# Mutating a nanobody against a thioesterase domain-containing protein

The target was a thioesterase domain-containing protein: MSTLAIESEFCLDQGFELVDHGEGWTTLACYVRARHANRHGNAHGGLLAALLDTSMGMAVRTSGRVDNLGTASLTVNYLKPARGRIAVHARVRRCGRTLAFCEAEARNGDDDVVATASAVFAVAPGAV

The starting nanobody, numbered sequentially rather than by an antibody scheme: EVQLVESGGGLVQAGGSLRLSCVASGITIKGDIMAWYRQPPGNERDWVATIHSKYANYADSVKGRFTVSRDNAKNTLYLQMNSLEPEDTATYYCWDSNYKIWGQGTLVTVSS

This is the structural model for those sequences.
Amino acid sequence: MSTLAIESEFCLDQGFELVDHGEGWTTLACYVRARHANRHGNAHGGLLAALLDTSMGMAVRTSGRVDNLGTASLTVNYLKPARGRIAVHARVRRCGRTLAFCEAEARNGDDDVVATASAVFAVAPGAV
Amino acid sequence: EVQLVESGGGLVQAGGSLRLSCVASGITIKGDIMAWYRQPPGNERDWVATIHSKYANYADSVKGRFTVSRDNAKNTLYLQMNSLEPEDTATYYCWDSNYKIWGQGTLVTVSS
């Protein structure tokens, strides 16, 4: 498995951190800063969506057999306001020749689920 | 004062079991992504297991034999090690990703 790293300038600018990964899963984190939040300190839904999407998309890249061509669909359920350090666990549920199906949960420092997500990624068999 | 202190290591015969503990002080570990690593004598530190909330992941070499868990009330991370093999001999370290800190390690020796 090649070294997995966050390469997107957008993701790096938001402070996304790849904390750990293995075959078919990732954990990422982000600390919600004032620039990410409304006047009450709660994360913008778009920040959480980007973190969840990145986490699942990177999990596809750990499956070892495919290139990730991009997100085909992303569904996010926002369950609680998000503040502080937000951690995401993402996993691949199924990876076929053309589509990968993923799930993820975002949690705050109190271990409360703040958002859940599912996604479908377009994929192609990895280069030989 | 933030620290992680491992314990529970020792000498055990092959096929035996041990439970390692990692007690955190100065922080609350609930919600943190935490991991166990091990360093065999003369070798690099290897990943063993990672826990985030209810999600646990394991290195292939320990799957089915080791279980990571957390007791939030005791602020303690555990590693239950069953069916131990001589290749499991190592110093075991716990790690907290939120604070980026390591414990001091606890030595496990598995004899034939």

All structures and binding changes described here were computational predictions, not observations.

## Trial 1: isoleucine 33 to tyrosine, lysine 100 to glutamate

The binder bearing these mutations was predicted to stick far worse than the starting design, which remained the template for further changes. Binder Ile33 had nestled against target Val19, Thr27 and Ala87, while binder Lys100 formed a salt bridge with target Glu17. The variant had no reliable pose. Crowding by tyrosine or repulsion between the glutamates could have been responsible.

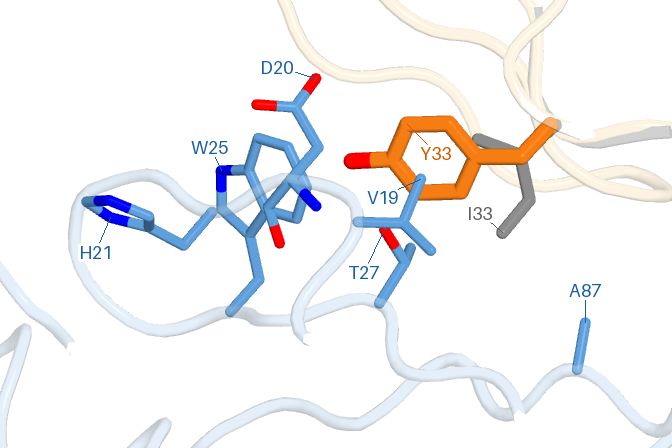
Isoleucine 33 to tyrosine, overlaid on the template's pose near target Val19, Thr27 and Ala87, with the old side chain gray, the new one orange and target residues blue. Each close-up shows one of several predicted models, with close polar atoms joined by dashes; the description keeps to bonds found in a majority of the models.

## Trial 2: lysine 54 to glycine, tyrosine 55 to phenylalanine

These mutations were expected to weaken the complex greatly. Glycine removed a positive charge near target Arg107, seemingly a relief, but phenylalanine lacked the hydroxyl for binder Tyr55's hydrogen bond to target Glu105. That loss, or a floppier loop, may have outweighed any benefit.

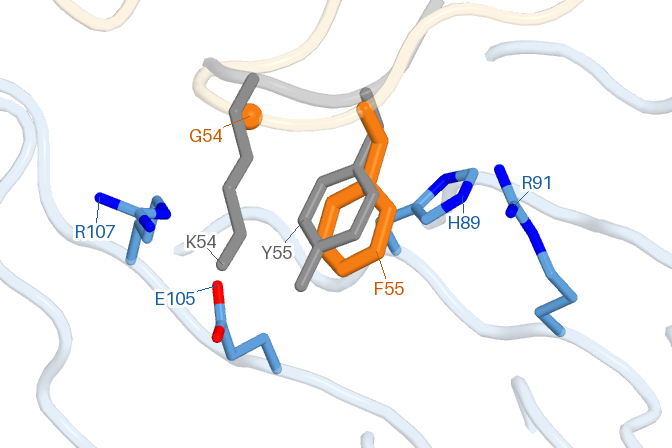
Lysine 54 to glycine and tyrosine 55 to phenylalanine, near target His89, Glu105 and Arg107.

## Trial 3: serine 53 to threonine

Taken alone, this variant was modelled as binding far less tightly than the template. Binder Ser53 had hydrogen-bonded to target Arg107 and Asp111. Threonine kept a hydroxyl, so its extra methyl group perhaps crowded the site or turned that hydroxyl away.

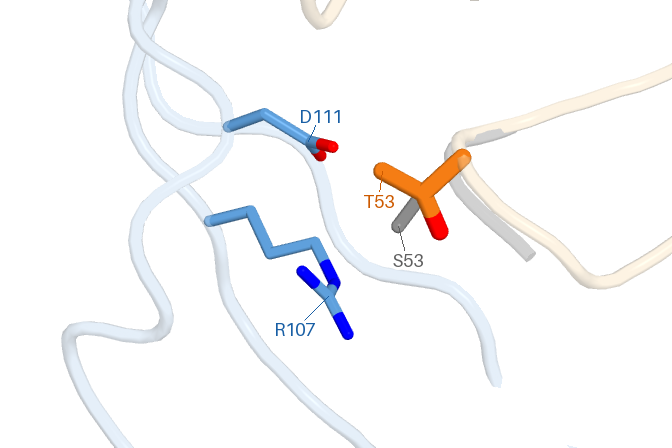
Serine 53 to threonine, overlaid near target Arg107 and Asp111.

## Trial 4: serine 53 to arginine, serine 97 to arginine

With both arginines, the binder appeared far weaker in the prediction. Binder Ser53 had lain against target Arg107, while binder Ser97 only grazed target Val19 and Arg85. Each mutation therefore put a long, positive side chain near a target arginine, probably inviting crowding and repulsion.

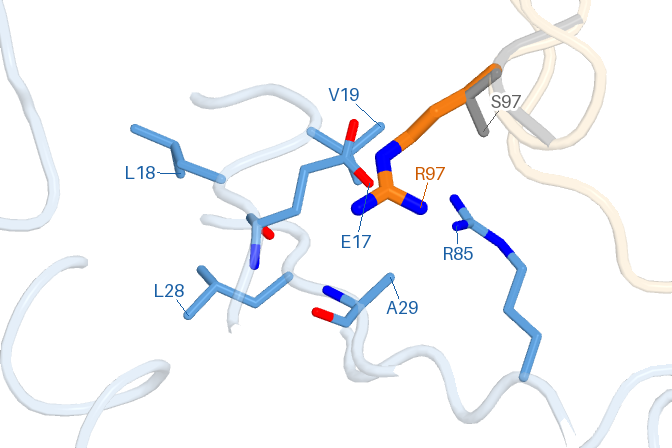
Serine 97 to arginine, overlaid near target Glu17, Val19 and Arg85.

## Trial 5: isoleucine 33 to lysine

Predicted affinity after this mutation fell sharply. Target Val19, Thr27 and Ala87 had offered isoleucine a largely nonpolar surface, which probably could not compensate a charged lysine for losing its surrounding water.

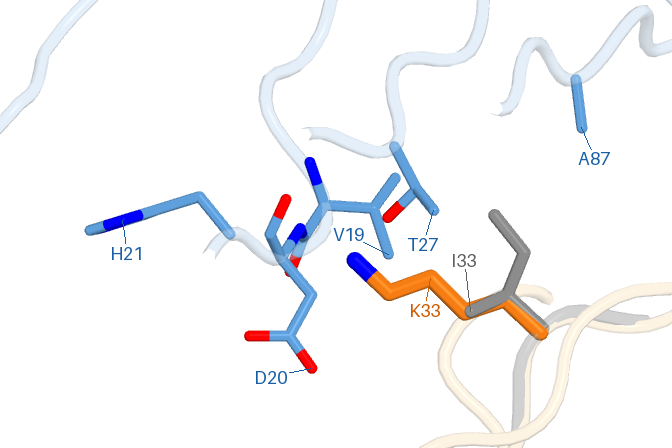
Isoleucine 33 to lysine, overlaid near target Val19, Thr27 and Ala87.

## Trial 6: tryptophan 95 to isoleucine

The binder carrying isoleucine here was predicted to hold the target less well than the template. Binder Trp95 had rested on target Val19. Isoleucine was also hydrophobic, but may have lacked the ring's reach.

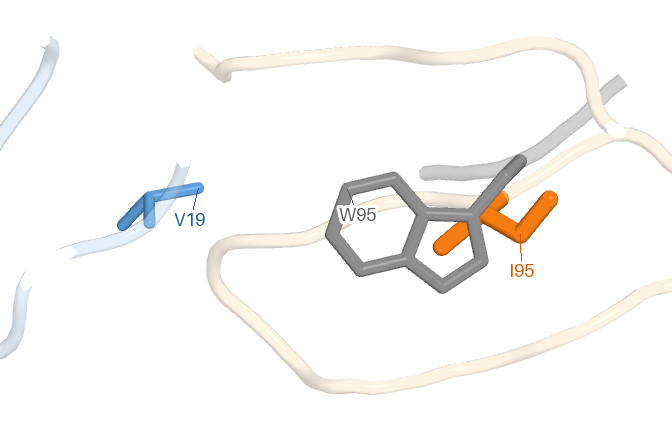
Tryptophan 95 to isoleucine, beside target Val19.

## Trial 7: tyrosine 55 to leucine, asparagine 57 to valine

This pair was expected to weaken the complex severely. Binder Tyr55 had leaned on target His89 and hydrogen-bonded to target Glu105, while binder Asn57 touched target Trp25. The replacements offered neither a ring nor polar groups, though the damage could not be assigned to either alone.

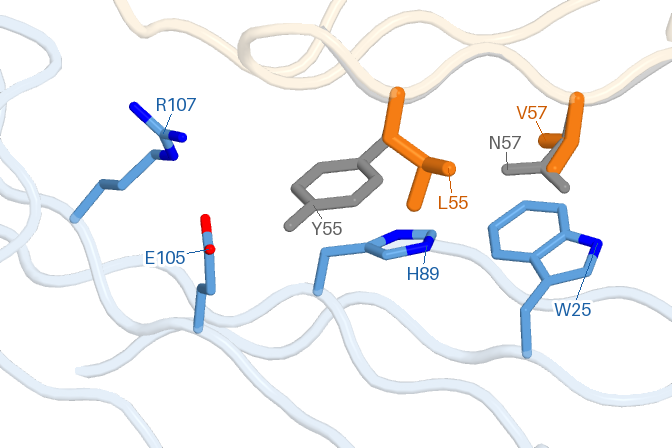
Tyrosine 55 to leucine and asparagine 57 to valine, overlaid near target Trp25, His89 and Glu105.

## Trial 8: serine 97 to alanine

On its own, this mutation gave weaker computed binding than the template. Binder Ser97 had merely brushed target Val19 and Arg85, so its contacts did not explain the loss.

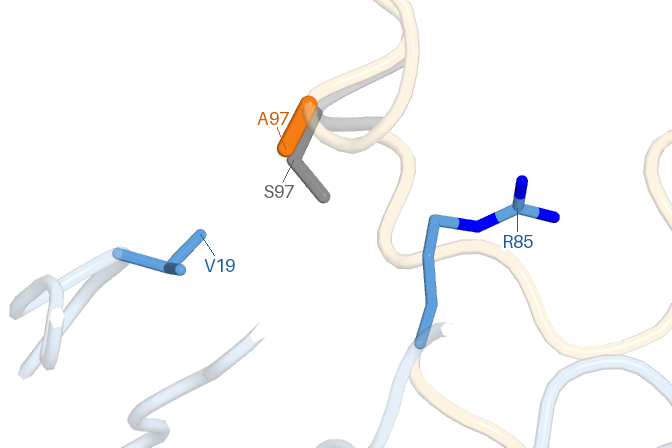
Serine 97 to alanine, near target Val19 and Arg85.

## Trial 9: glycine 31 to lysine

With lysine here, the modelled binder held on far less tightly. Binder Gly31 had skimmed the target loop containing Asn108, Gly109 and Asp111. A nearby aspartate might have welcomed lysine, but glycine's small size or backbone freedom apparently mattered more.

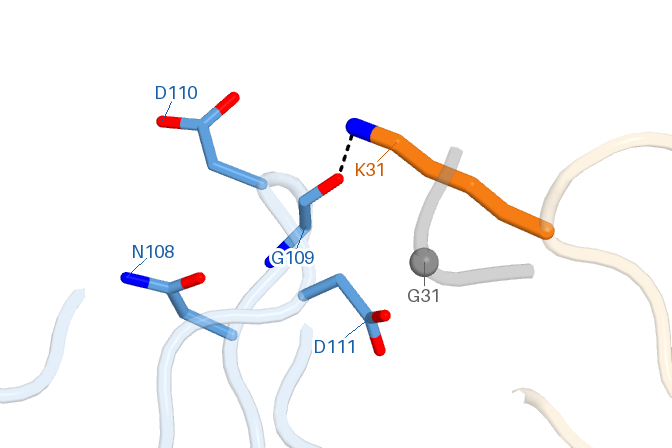
Glycine 31 to lysine, near target Asn108, Gly109, Asp110 and Asp111.

## Trial 10: histidine 52 to phenylalanine, asparagine 98 to aspartate

Predicted affinity improved after these mutations, and the variant became the template. Binder His52 had touched target Ala87 and Val88, whereas phenylalanine spread across target Thr27, Ala87, His89 and Arg107. Binder Asp98 replaced asparagine's hydrogen bond to target Arg85 with a salt bridge.

Elsewhere, the backbone of binder Gly31 gained a hydrogen bond to that arginine, and binder Trp47 lost contact with target Trp25. Broader packing and charge pairing were both plausible contributors, but neither mutation was tested alone.

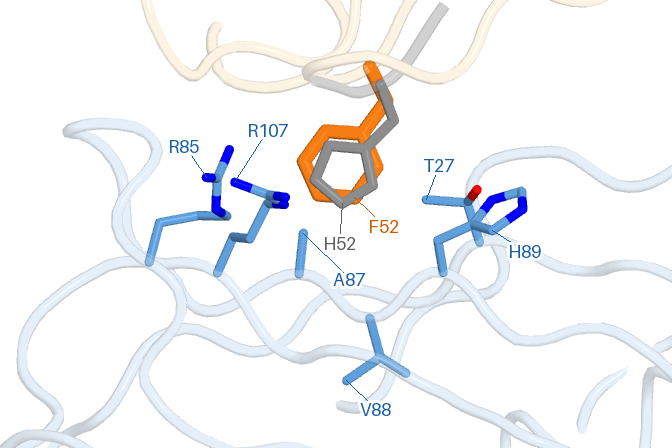
Histidine 52 to phenylalanine, among target Thr27, Ala87, His89 and Arg107.

## Trial 11: glycine 31 to lysine, isoleucine 33 to valine

The binder bearing this pair was predicted to stick far worse than the new template. Lysine may have disturbed binder Gly31's backbone bond to target Arg85, while valine offered less bulk against target Val19, Thr27 and Ala87. Because this lysine had already been harmful alone, little could be concluded about valine.

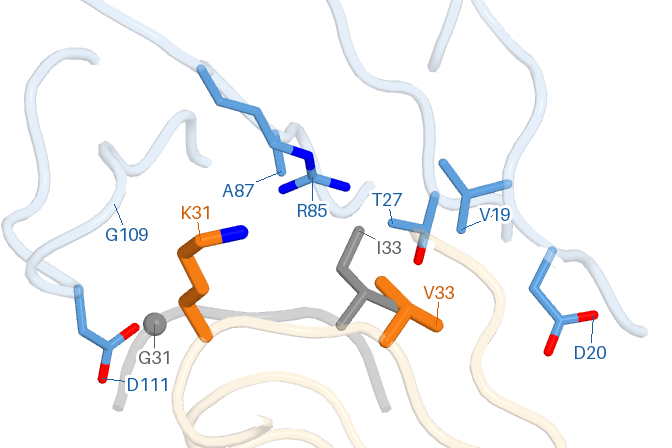
Glycine 31 to lysine and isoleucine 33 to valine, near target Val19, Thr27, Arg85 and Ala87.

## Trial 12: isoleucine 33 to lysine, lysine 100 to arginine

Together, these mutations were expected to leave the complex much weaker. Lysine again brought charge to the nonpolar patch around target Val19, which probably sufficed to explain the result. Arginine could in principle have preserved the salt bridge to target Glu17, but no dependable pose emerged to show it.

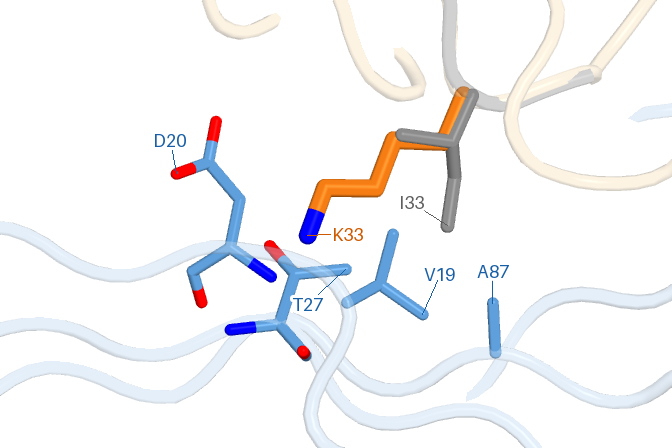
Isoleucine 33 to lysine, overlaid near target Val19, Asp20, Thr27 and Ala87.

## Trial 13: alanine 56 to isoleucine, tyrosine 99 to asparagine

This variant was modelled as binding more tightly than the template, and both mutations were carried forward. Neither position touched the target consistently before or after, so direct contacts gave no explanation. An indirect effect on loop shape was one possibility.

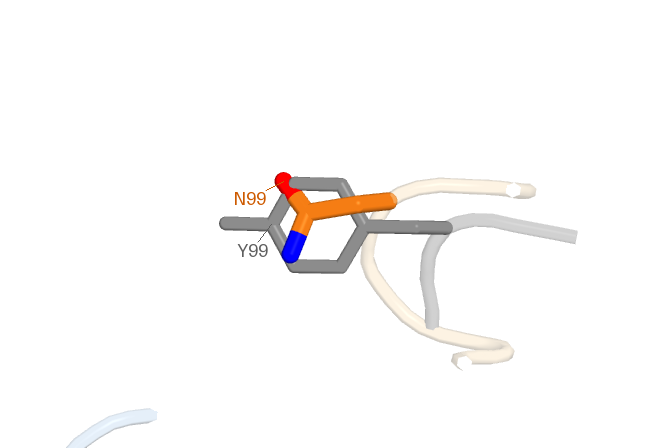
Tyrosine 99 to asparagine, with no target residue near enough to draw.

## Trial 14: phenylalanine 52 to glycine, aspartate 98 to glutamate

With these mutations, the binder's predicted grip was far looser. Glycine removed the ring that had covered target Thr27, Ala87, His89 and Arg107, probably leaving a gap. Glutamate retained the negative charge that had paired with target Arg85, although its extra length may have fitted poorly.

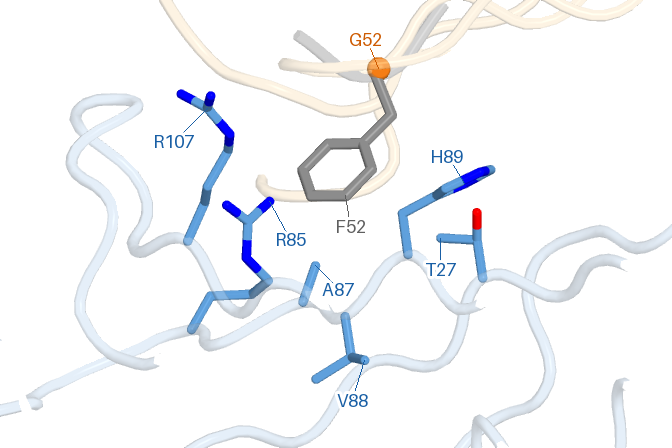
Phenylalanine 52 to glycine, overlaid near target Thr27, Ala87, His89 and Arg107.

## Trial 15: threonine 50 to arginine

Computed affinity rose after this mutation, which joined the template. Binder Thr50 had hydrogen-bonded to target Asp20. Arginine instead formed a salt bridge with that aspartate, lay against target Trp25 and hydrogen-bonded to target Thr27. Its long reach and flat, charged tip seemed suited to this mixed acidic and aromatic patch.

Binder Lys30, Ile33 and Phe52 also gained packing against target Asp111, Thr27 and Val88, respectively. In exchange, binder Gly31 lost a backbone hydrogen bond with target Gly109, and binder Asp98 lost packing against target Arg85 while keeping its salt bridge.

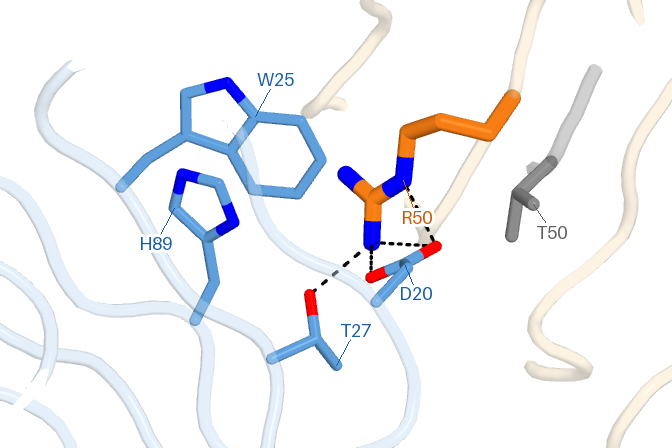
Threonine 50 to arginine, beside target Asp20, Trp25 and Thr27.

## Trial 16: arginine 50 to asparagine, tyrosine 55 to lysine

The binder carrying both mutations was predicted to stick far worse than the template. Short, neutral asparagine could not reproduce the salt bridge to target Asp20. Lysine might have paired with target Glu105, but it sacrificed the ring that had rested on target His89. Either loss could have contributed.

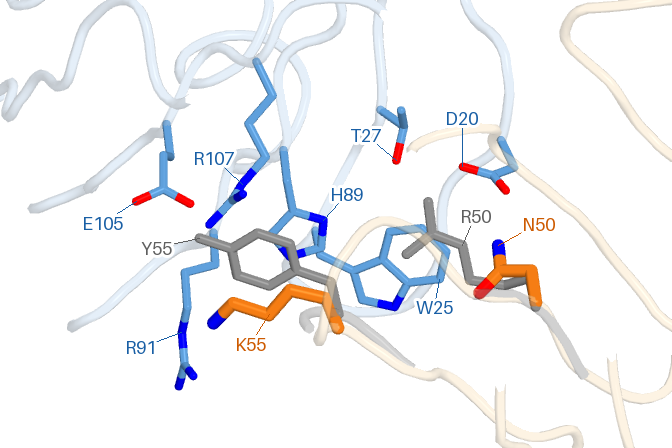
Arginine 50 to asparagine and tyrosine 55 to lysine, overlaid near target Asp20, Trp25, His89 and Glu105.

## The final design and what the predictions favored

The best design came from trial 15 and was predicted to bind far better than the start. It combined threonine 50 to arginine, histidine 52 to phenylalanine, alanine 56 to isoleucine, asparagine 98 to aspartate and tyrosine 99 to asparagine.

Final sequence: EVQLVESGGGLVQAGGSLRLSCVASGITIKGDIMAWYRQPPGNERDWVARIFSKYINYADSVKGRFTVSRDNAKNTLYLQMNSLEPEDTATYYCWDSDNKIWGQGTLVTVSS

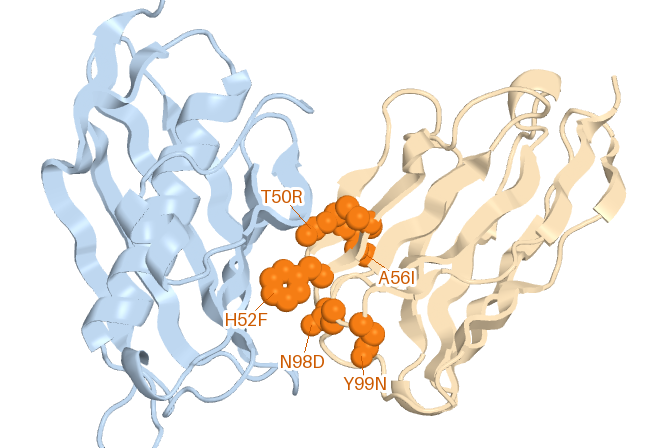
The final complex, with the target pale blue, the binder pale orange and side chains that differ from the start as orange spheres.

The predictions favored hydrophobic and aromatic side chains across the target's strands: binder Ile33 on target Val19 and Thr27, binder Phe52 around target Ala87, and binder Tyr55 on target His89, with a hydrogen bond to target Glu105. They also favored complementary charges, with binder Arg50, Asp98 and Lys100 meeting target Asp20, Arg85 and Glu17, respectively. Of the retained mutations, only the arginine's benefit was isolated.

Binder Gly31 and Ser53 seemed best kept small, preserving their hydrogen bonds, and binder Trp95 and Ser97 were best left alone. The predictions argued against lysine at binder positions 31 and 33, added bulk at 53 and, on the evidence of paired mutations, removing the rings at 52 and 55.